The target is the gliding motility lipoprotein GldH from Mediterranea.

Target sequence: MKWKRWETTGLVLAAAWLWAACSSTEPVYYEYRAVDGLAWRQTDTLSFAVSLPDTGQADLGLWVEVRHRGDYPYRNLSVCMARTLTTPTDTVCQVDTLRLTLADAQGRWLGEGLANVFQRSFPAGRLHTTTPANLRFDLTPALPDSLLPGINDIGIRLE

Starting minibinder sequence: GRITEEERRANRERRRRTVIRIRARMRELKERALRAAGGDPARRAEIRAQYDFILDYLDFLLENDRDIDEAEPVMELIKAIRRASRQ

In silico complex, binder last:
Amino acid sequence: MKWKRWETTGLVLAAAWLWAACSSTEPVYYEYRAVDGLAWRQTDTLSFAVSLPDTGQADLGLWVEVRHRGDYPYRNLSVCMARTLTTPTDTVCQVDTLRLTLADAQGRWLGEGLANVFQRSFPAGRLHTTTPANLRFDLTPALPDSLLPGINDIGIRLE
Amino acid sequence: GRITEEERRANRERRRRTVIRIRARMRELKERALRAAGGDPARRAEIRAQYDFILDYLDFLLENDRDIDEAEPVMELIKAIRRASRQ
């Protein structure tokens, strides 16, 4: 028995389930970047760009999303995040190192998943700015490994 | 720290127990939805199609005792299943 048979039917039924859930929340921005080969190179920068329309001011929560496989080797993932905020009058860049806990002390994955992929959301602070504004997020691994296997996607969510 | 092989086995067992629990919940939700639909044949067929697809997927996961890569559309389905099971 192969799960590929149900993929076509699954997309139709998944659309029905997504319809039922679409009335819950609408983030201002929610995007993922797929990691090529499911292994995140130390030199591979994942970049996200967001334009905030002119509504006067914005006050947004920032979240980092991680989708990883069960073969990810560590309990934590450290990420360097550079954020650049550009308004008509100013440009500000801030760099943070985030330590993202993926497993507990017993090695249990903390993310949501049913098979081999686990997803976890991490609060990364709040963002306050006048609008219009442009935001850029640049994320790289902050671990000494040249290649981190078992990372599927990294995402940014603003809401 | 590194994740050990013993910890990986425990993770697979925990996932299996979670799938069994969610399957039981989805069966319960299917029964409730069918009772609420009464005799409406179009609505009943829609409910069966939605839940039977999910139940077949959960059975597939239990038949496969190893980690299985999921495509992006399957991950969105998994998130929807978990939301529904918690409600």

All structures and effects on binding described here are computational predictions, not measurements.

The mutant G1Y+R8E is predicted to impair binding. In the starting binder, G1 makes a backbone hydrogen bond with target R75, while R8 in helix 1 bonds to the backbone of target G70 and Y72 and rests against D71. The mutant cannot be placed reliably on the target. Glutamate beside the acidic D71 may be unfavorable, but either mutation could be responsible. The starting design remains the parent sequence.

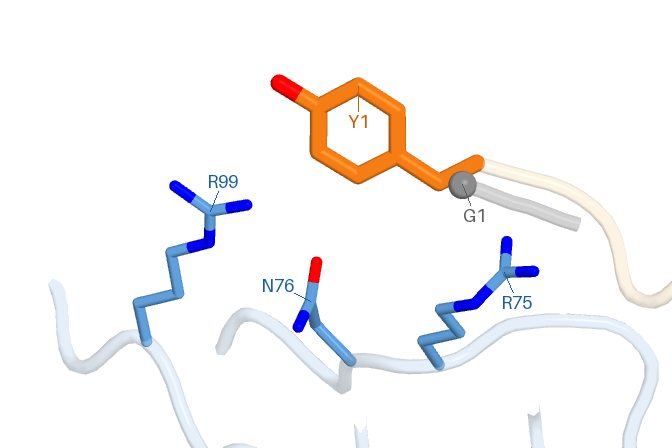
G1Y with target R75, N76 and R99, showing the old side chain in gray, the new one in orange and target residues in blue. The close-ups each come from a single predicted structure, whose polar contacts are dashed; the text counts only contacts that most of the models share.

Predicted affinity is lower for E7L+L77F, and the complex has no dependable geometry. Binder E7 normally forms a salt bridge with target R75, which leucine cannot make, and L77 in helix 3 lies against target A14, where a ring may fit poorly. These possible costs cannot be separated, and neither mutation is kept.

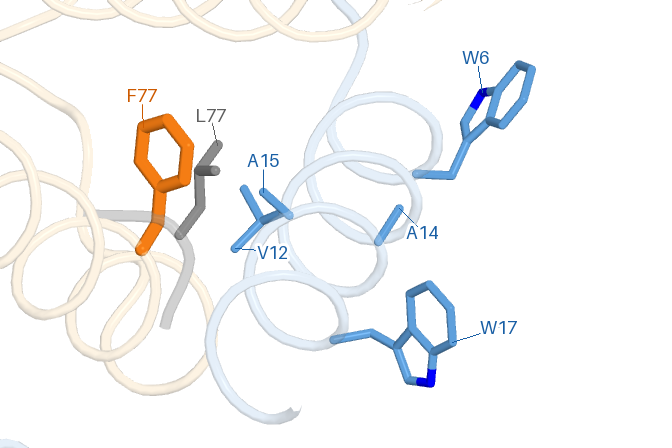
L77F with target W6, V12, A14, A15 and W17.

V74Y is predicted to improve binding. This helix 3 position trades valine's contact with target W6 for tyrosine's contact with L11, suggesting that the larger ring suits the target's hydrophobic N-terminal stretch. Binder I22 and F53 also gain contacts with target L114 and A14, respectively, although a few others disappear. This mutant becomes the parent sequence.

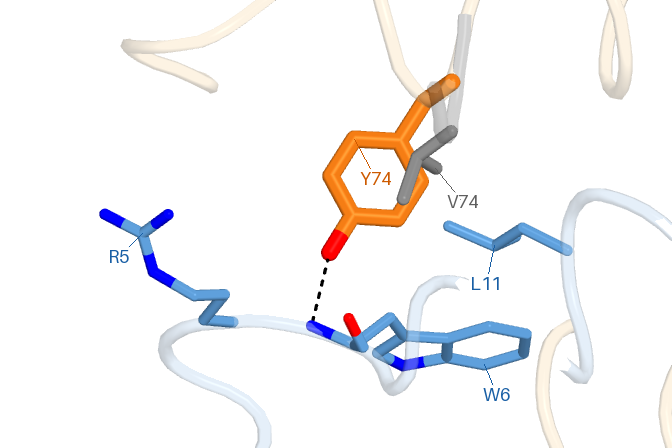
V74Y with target R5, W6 and L11.

With R14V+R43K, predicted affinity falls. Binder R14 lies against target R108 despite their like charges, whereas valine makes no lasting contact. Position 43 in helix 2 has no stable partner as either residue. The long arginine's packing may outweigh the repulsion, though the pair does not establish this. Both mutations are dropped.

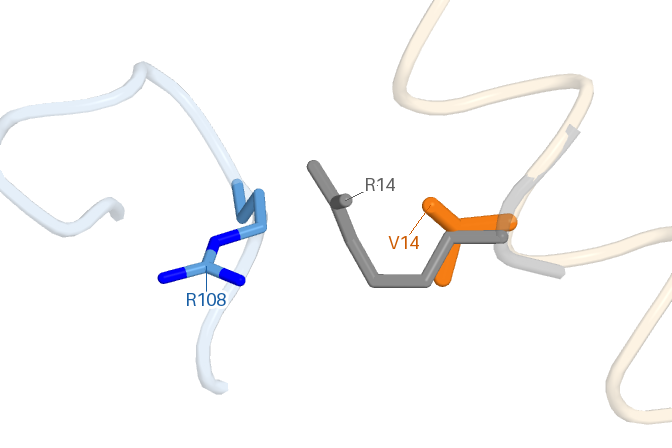
R14V with target R108.

I3L+Y57F leaves predicted affinity about the same. In the binder's N-terminal loop, leucine preserves the backbone hydrogen bond to target P73 and still nestles among target Y74, R75 and W109. The ring at binder position 57, in helix 2, moves from target W6 to W3. These conservative changes seem to exchange comparable contacts, and the parent sequence stays.

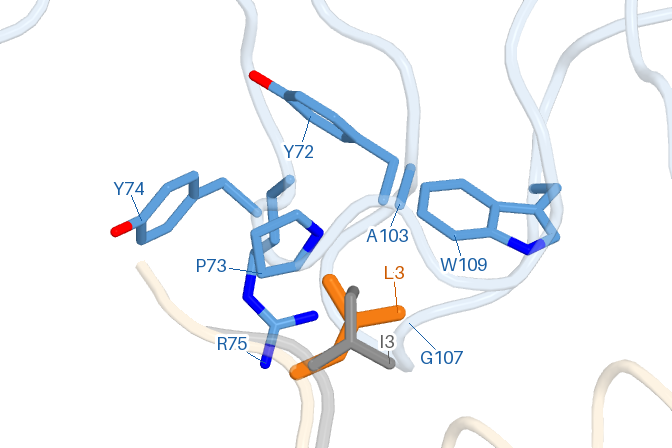
I3L with target P73, Y74, R75, G107 and W109.

Predicted affinity is higher with R66G. In the loop between binder helices 2 and 3, arginine only grazes target N116, while glycine forms a backbone-to-backbone hydrogen bond with it. Glycine's conformational freedom probably lets the loop settle more comfortably. Nearby, the backbone of binder I68 gains a bond to target R69 as binder D69 loses its salt bridge to that residue. R66G joins V74Y in the parent sequence.

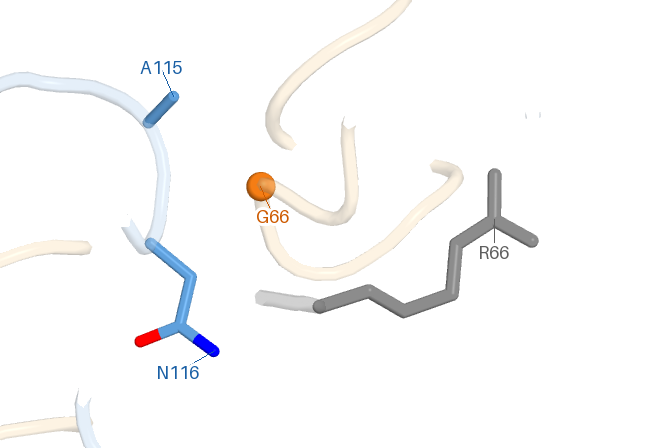
R66G with target A115 and N116.

D65V is predicted to impair binding severely. This binder loop aspartate only brushes target N116, and valine has no persistent contact, so direct interactions hardly explain the size of the effect. A branched, hydrophobic residue may distort the turn. Farther away, binder N11 and R15 lose their hydrogen bonds to the backbone of target W109 and L114. D65 is retained.

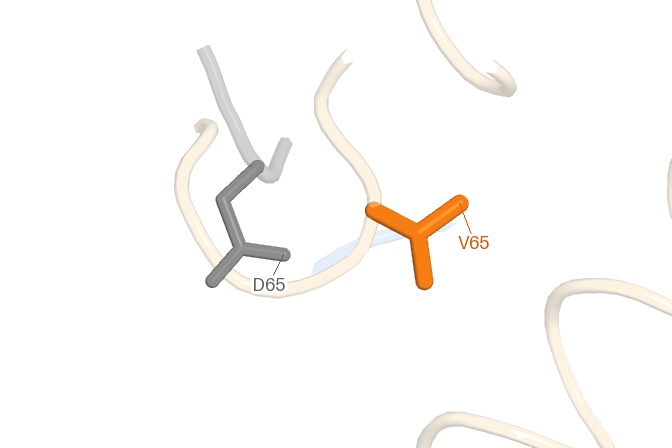
D65V, with no target residue near enough to be drawn.

T18G makes no appreciable difference to predicted binding. Threonine and glycine at this helix 1 position both sit at the fringe of target L114, so the side chain appears to contribute little. The mutation is not carried forward.

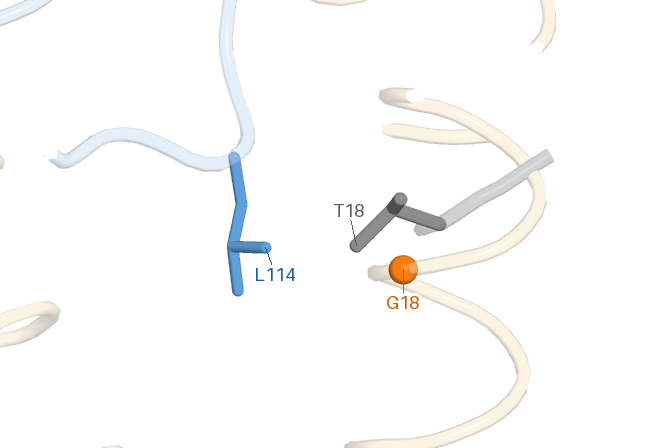
T18G with target L114.

For N11V+I54L, predicted affinity is much lower. Binder N11 in helix 1 hydrogen bonds to the backbone of target G107 and W109, whereas valine has no polar group and simply leans on target R108. Position 54 in helix 2 switches from target W17 to W19, and the binder as a whole shifts. Losing the amide's bonds is a plausible cause, but I54L may share the blame. The parent sequence is unchanged.

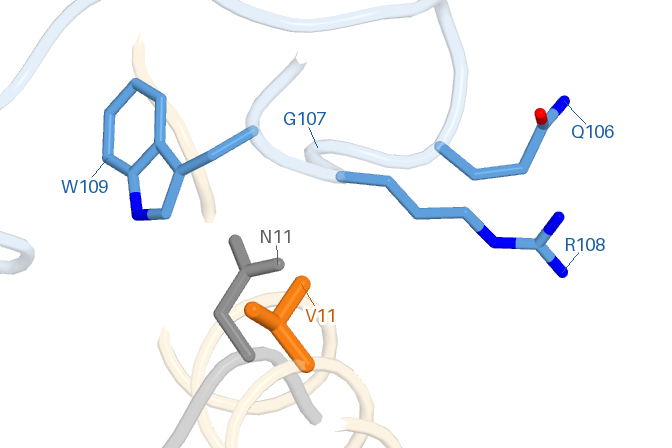
N11V with target Q106, G107, R108 and W109.

R15A lowers predicted affinity. From helix 1, arginine lies across target L114 and A115 and bonds to the L114 backbone, while alanine reaches only A115. The short side chain probably covers too little of this target loop, and binder F53 and Y57 also lose touch with target W3. R15 stays.

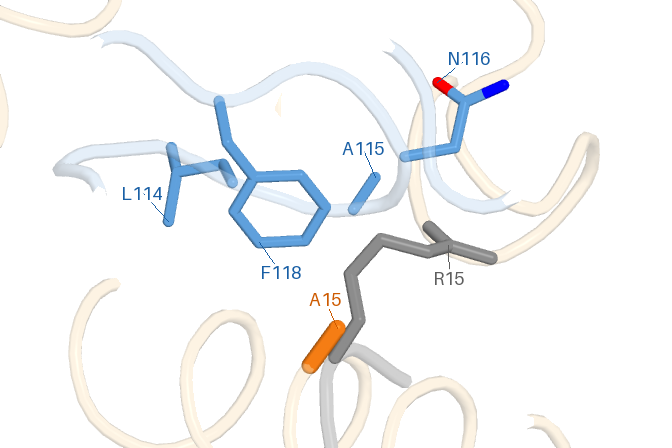
R15A with target L114, A115, N116 and F118.

Predicted binding is essentially unchanged by I54V. Isoleucine in helix 2 rests on target W17, which the shorter valine scarcely reaches, so that contact seems dispensable. The parent sequence keeps I54.

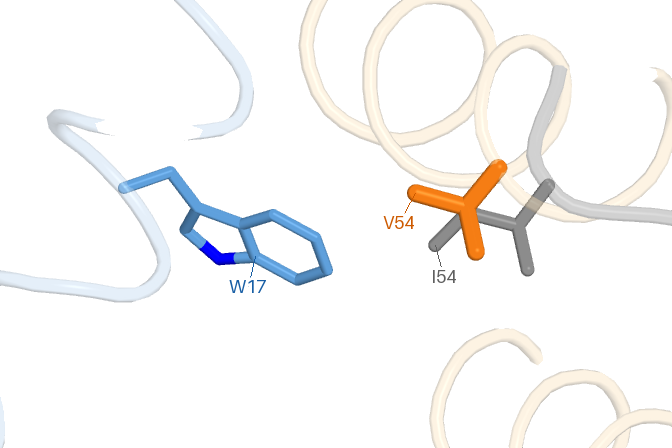
I54V with target W17.

G66N is predicted to impair binding. Asparagine retains the backbone bond with target N116 and even adds a bond to the L114 backbone, but binder R15 leaves target L114 for A115 and F118, and binder N11 loses its bond to target W109. The N116 bond alone therefore seems insufficient to explain glycine's advantage, and a side chain here may disturb the surrounding fit. G66 is kept.

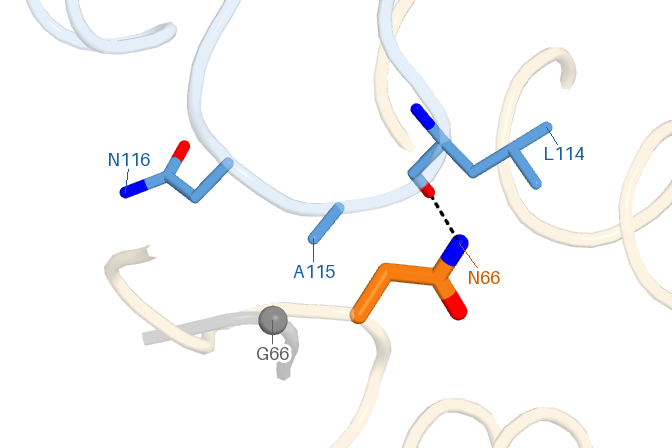
G66N with target L114, A115 and N116.

The mutant I3L+M75W roughly matches the parent sequence in predicted affinity. Leucine again keeps most of the contacts of binder I3. In helix 3, tryptophan retains methionine's contacts with target R67 and V117 and extends to F118 and Q119. The broader coverage brings no evident benefit in this pairing, and neither mutation is adopted.

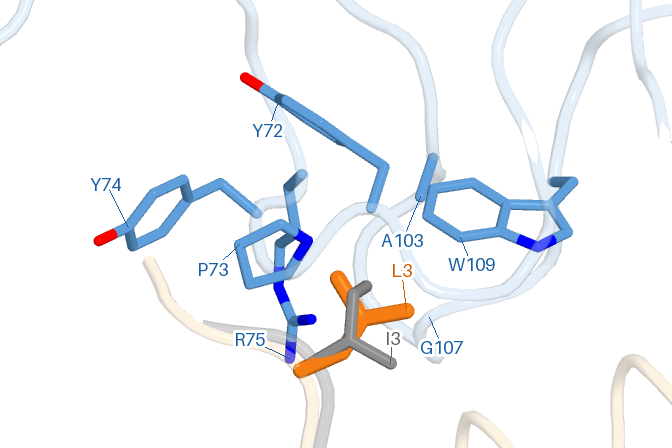
I3L with target Y72, P73, Y74, R75, A103, G107 and W109.

R8W+Y57F is predicted to improve binding. Binder R8 gives up its hydrogen bonds to the backbone of target G70 and Y72, and tryptophan only skims G70 and D71. Binder position 57 loses its hydroxyl and stays against target W3. Elsewhere, binder A71 and M75 gain contacts with target V117 and Q119, while binder R15 and I68 lose hydrogen bonds. The contacts do not clearly explain the gain. Y57F was neutral alongside I3L, but in an earlier parent sequence, so neither mutation can take sole credit. Both are carried forward.

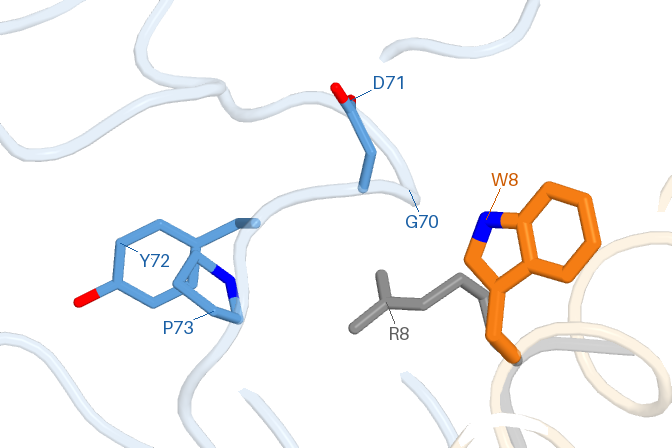
R8W with target G70, D71, Y72 and P73.

With F53W, predicted affinity holds about level. Phenylalanine in helix 2 already touches target W3 and L11, and tryptophan adds G10, A14 and a hydrogen bond to the backbone of target R5. Binder I54 and A84 pick up target W17, while A80 loses target W19. The smaller ring appears sufficient, and F53 remains.

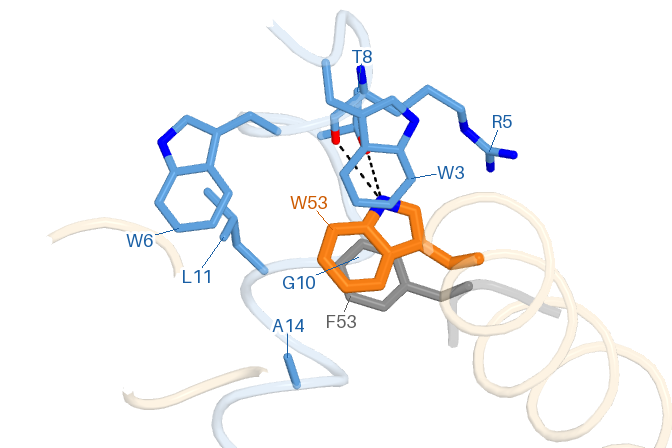
F53W with target W3, R5, G10, L11 and A14.

Predicted affinity drops sharply for N64I+E72M. In the parent sequence, N64 at the end of helix 2 has only marginal contact with target M1, while E72 in helix 3 forms a salt bridge with target R67. No reliable bound arrangement emerges for the mutant. Methionine cannot replace the charge pair, and isoleucine might disrupt the neighboring turn, so either or both could matter. The mutations are discarded.

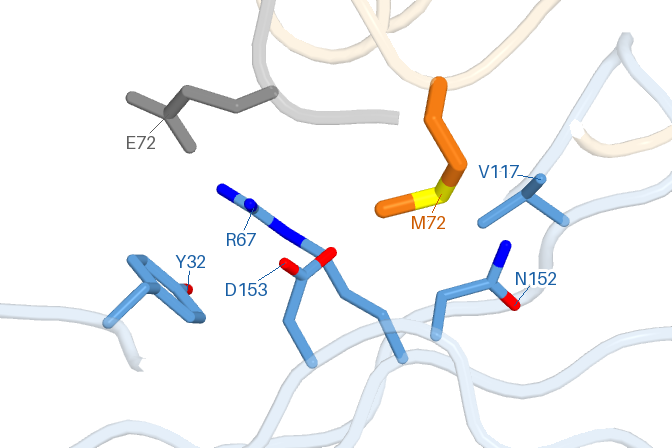
E72M, overlaid on the pose of the parent sequence, with target Y32, R67, V117, N152 and D153.

The best design in the series is V74Y+R66G+R8W+Y57F, with much higher predicted affinity than the start and a confidently modelled interface.

Its sequence: GRITEEEWRANRERRRRTVIRIRARMRELKERALRAAGGDPARRAEIRAQYDFILDFLDFLLENDGDIDEAEPYMELIKAIRRASRQ

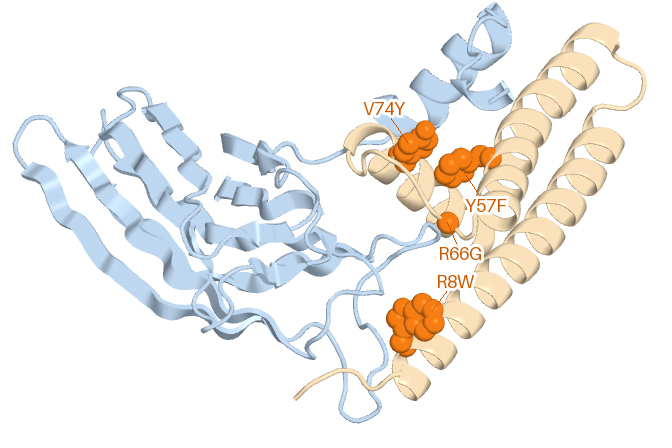
The whole final complex, with the target in pale blue, the binder in pale orange and side chains that differ from the start as orange spheres.

Against GldH, the predictions favor a binder that combines polar contacts to the target's loops with hydrophobic cover for target L114 and the N-terminal stretch. The binder's first residues pair with the backbone of target P73 and R75, with isoleucine or leucine at position 3 against target W109. Binder N11 supplies an amide for the backbone of target G107 and W109, and the acidic E7, D67 and E72 meet target R75, R69 and R67, respectively. Target L114 is surrounded by the binder's long R15 side chain and the aliphatic V19, I22, L61, I78 and I81.

Aromatic rings at binder positions 53, 57, 60 and 74 gather around target W3, with tyrosine preferred to valine at 74. The loop facing target N116 does best with aspartate at 65 and glycine at 66, and W8 with F57 is favored as a pair.

The predictions argue against valine at binder position 65, arginine or asparagine at 66, and alanine at 15. They also disfavor G1Y+R8E and hydrophobic replacements of E7, N11, R14, N64 or E72, although that evidence comes only from double mutants. Enlarging position 53 or 75 to tryptophan, or trimming position 18 or 54, offers no clear gain in predicted binding.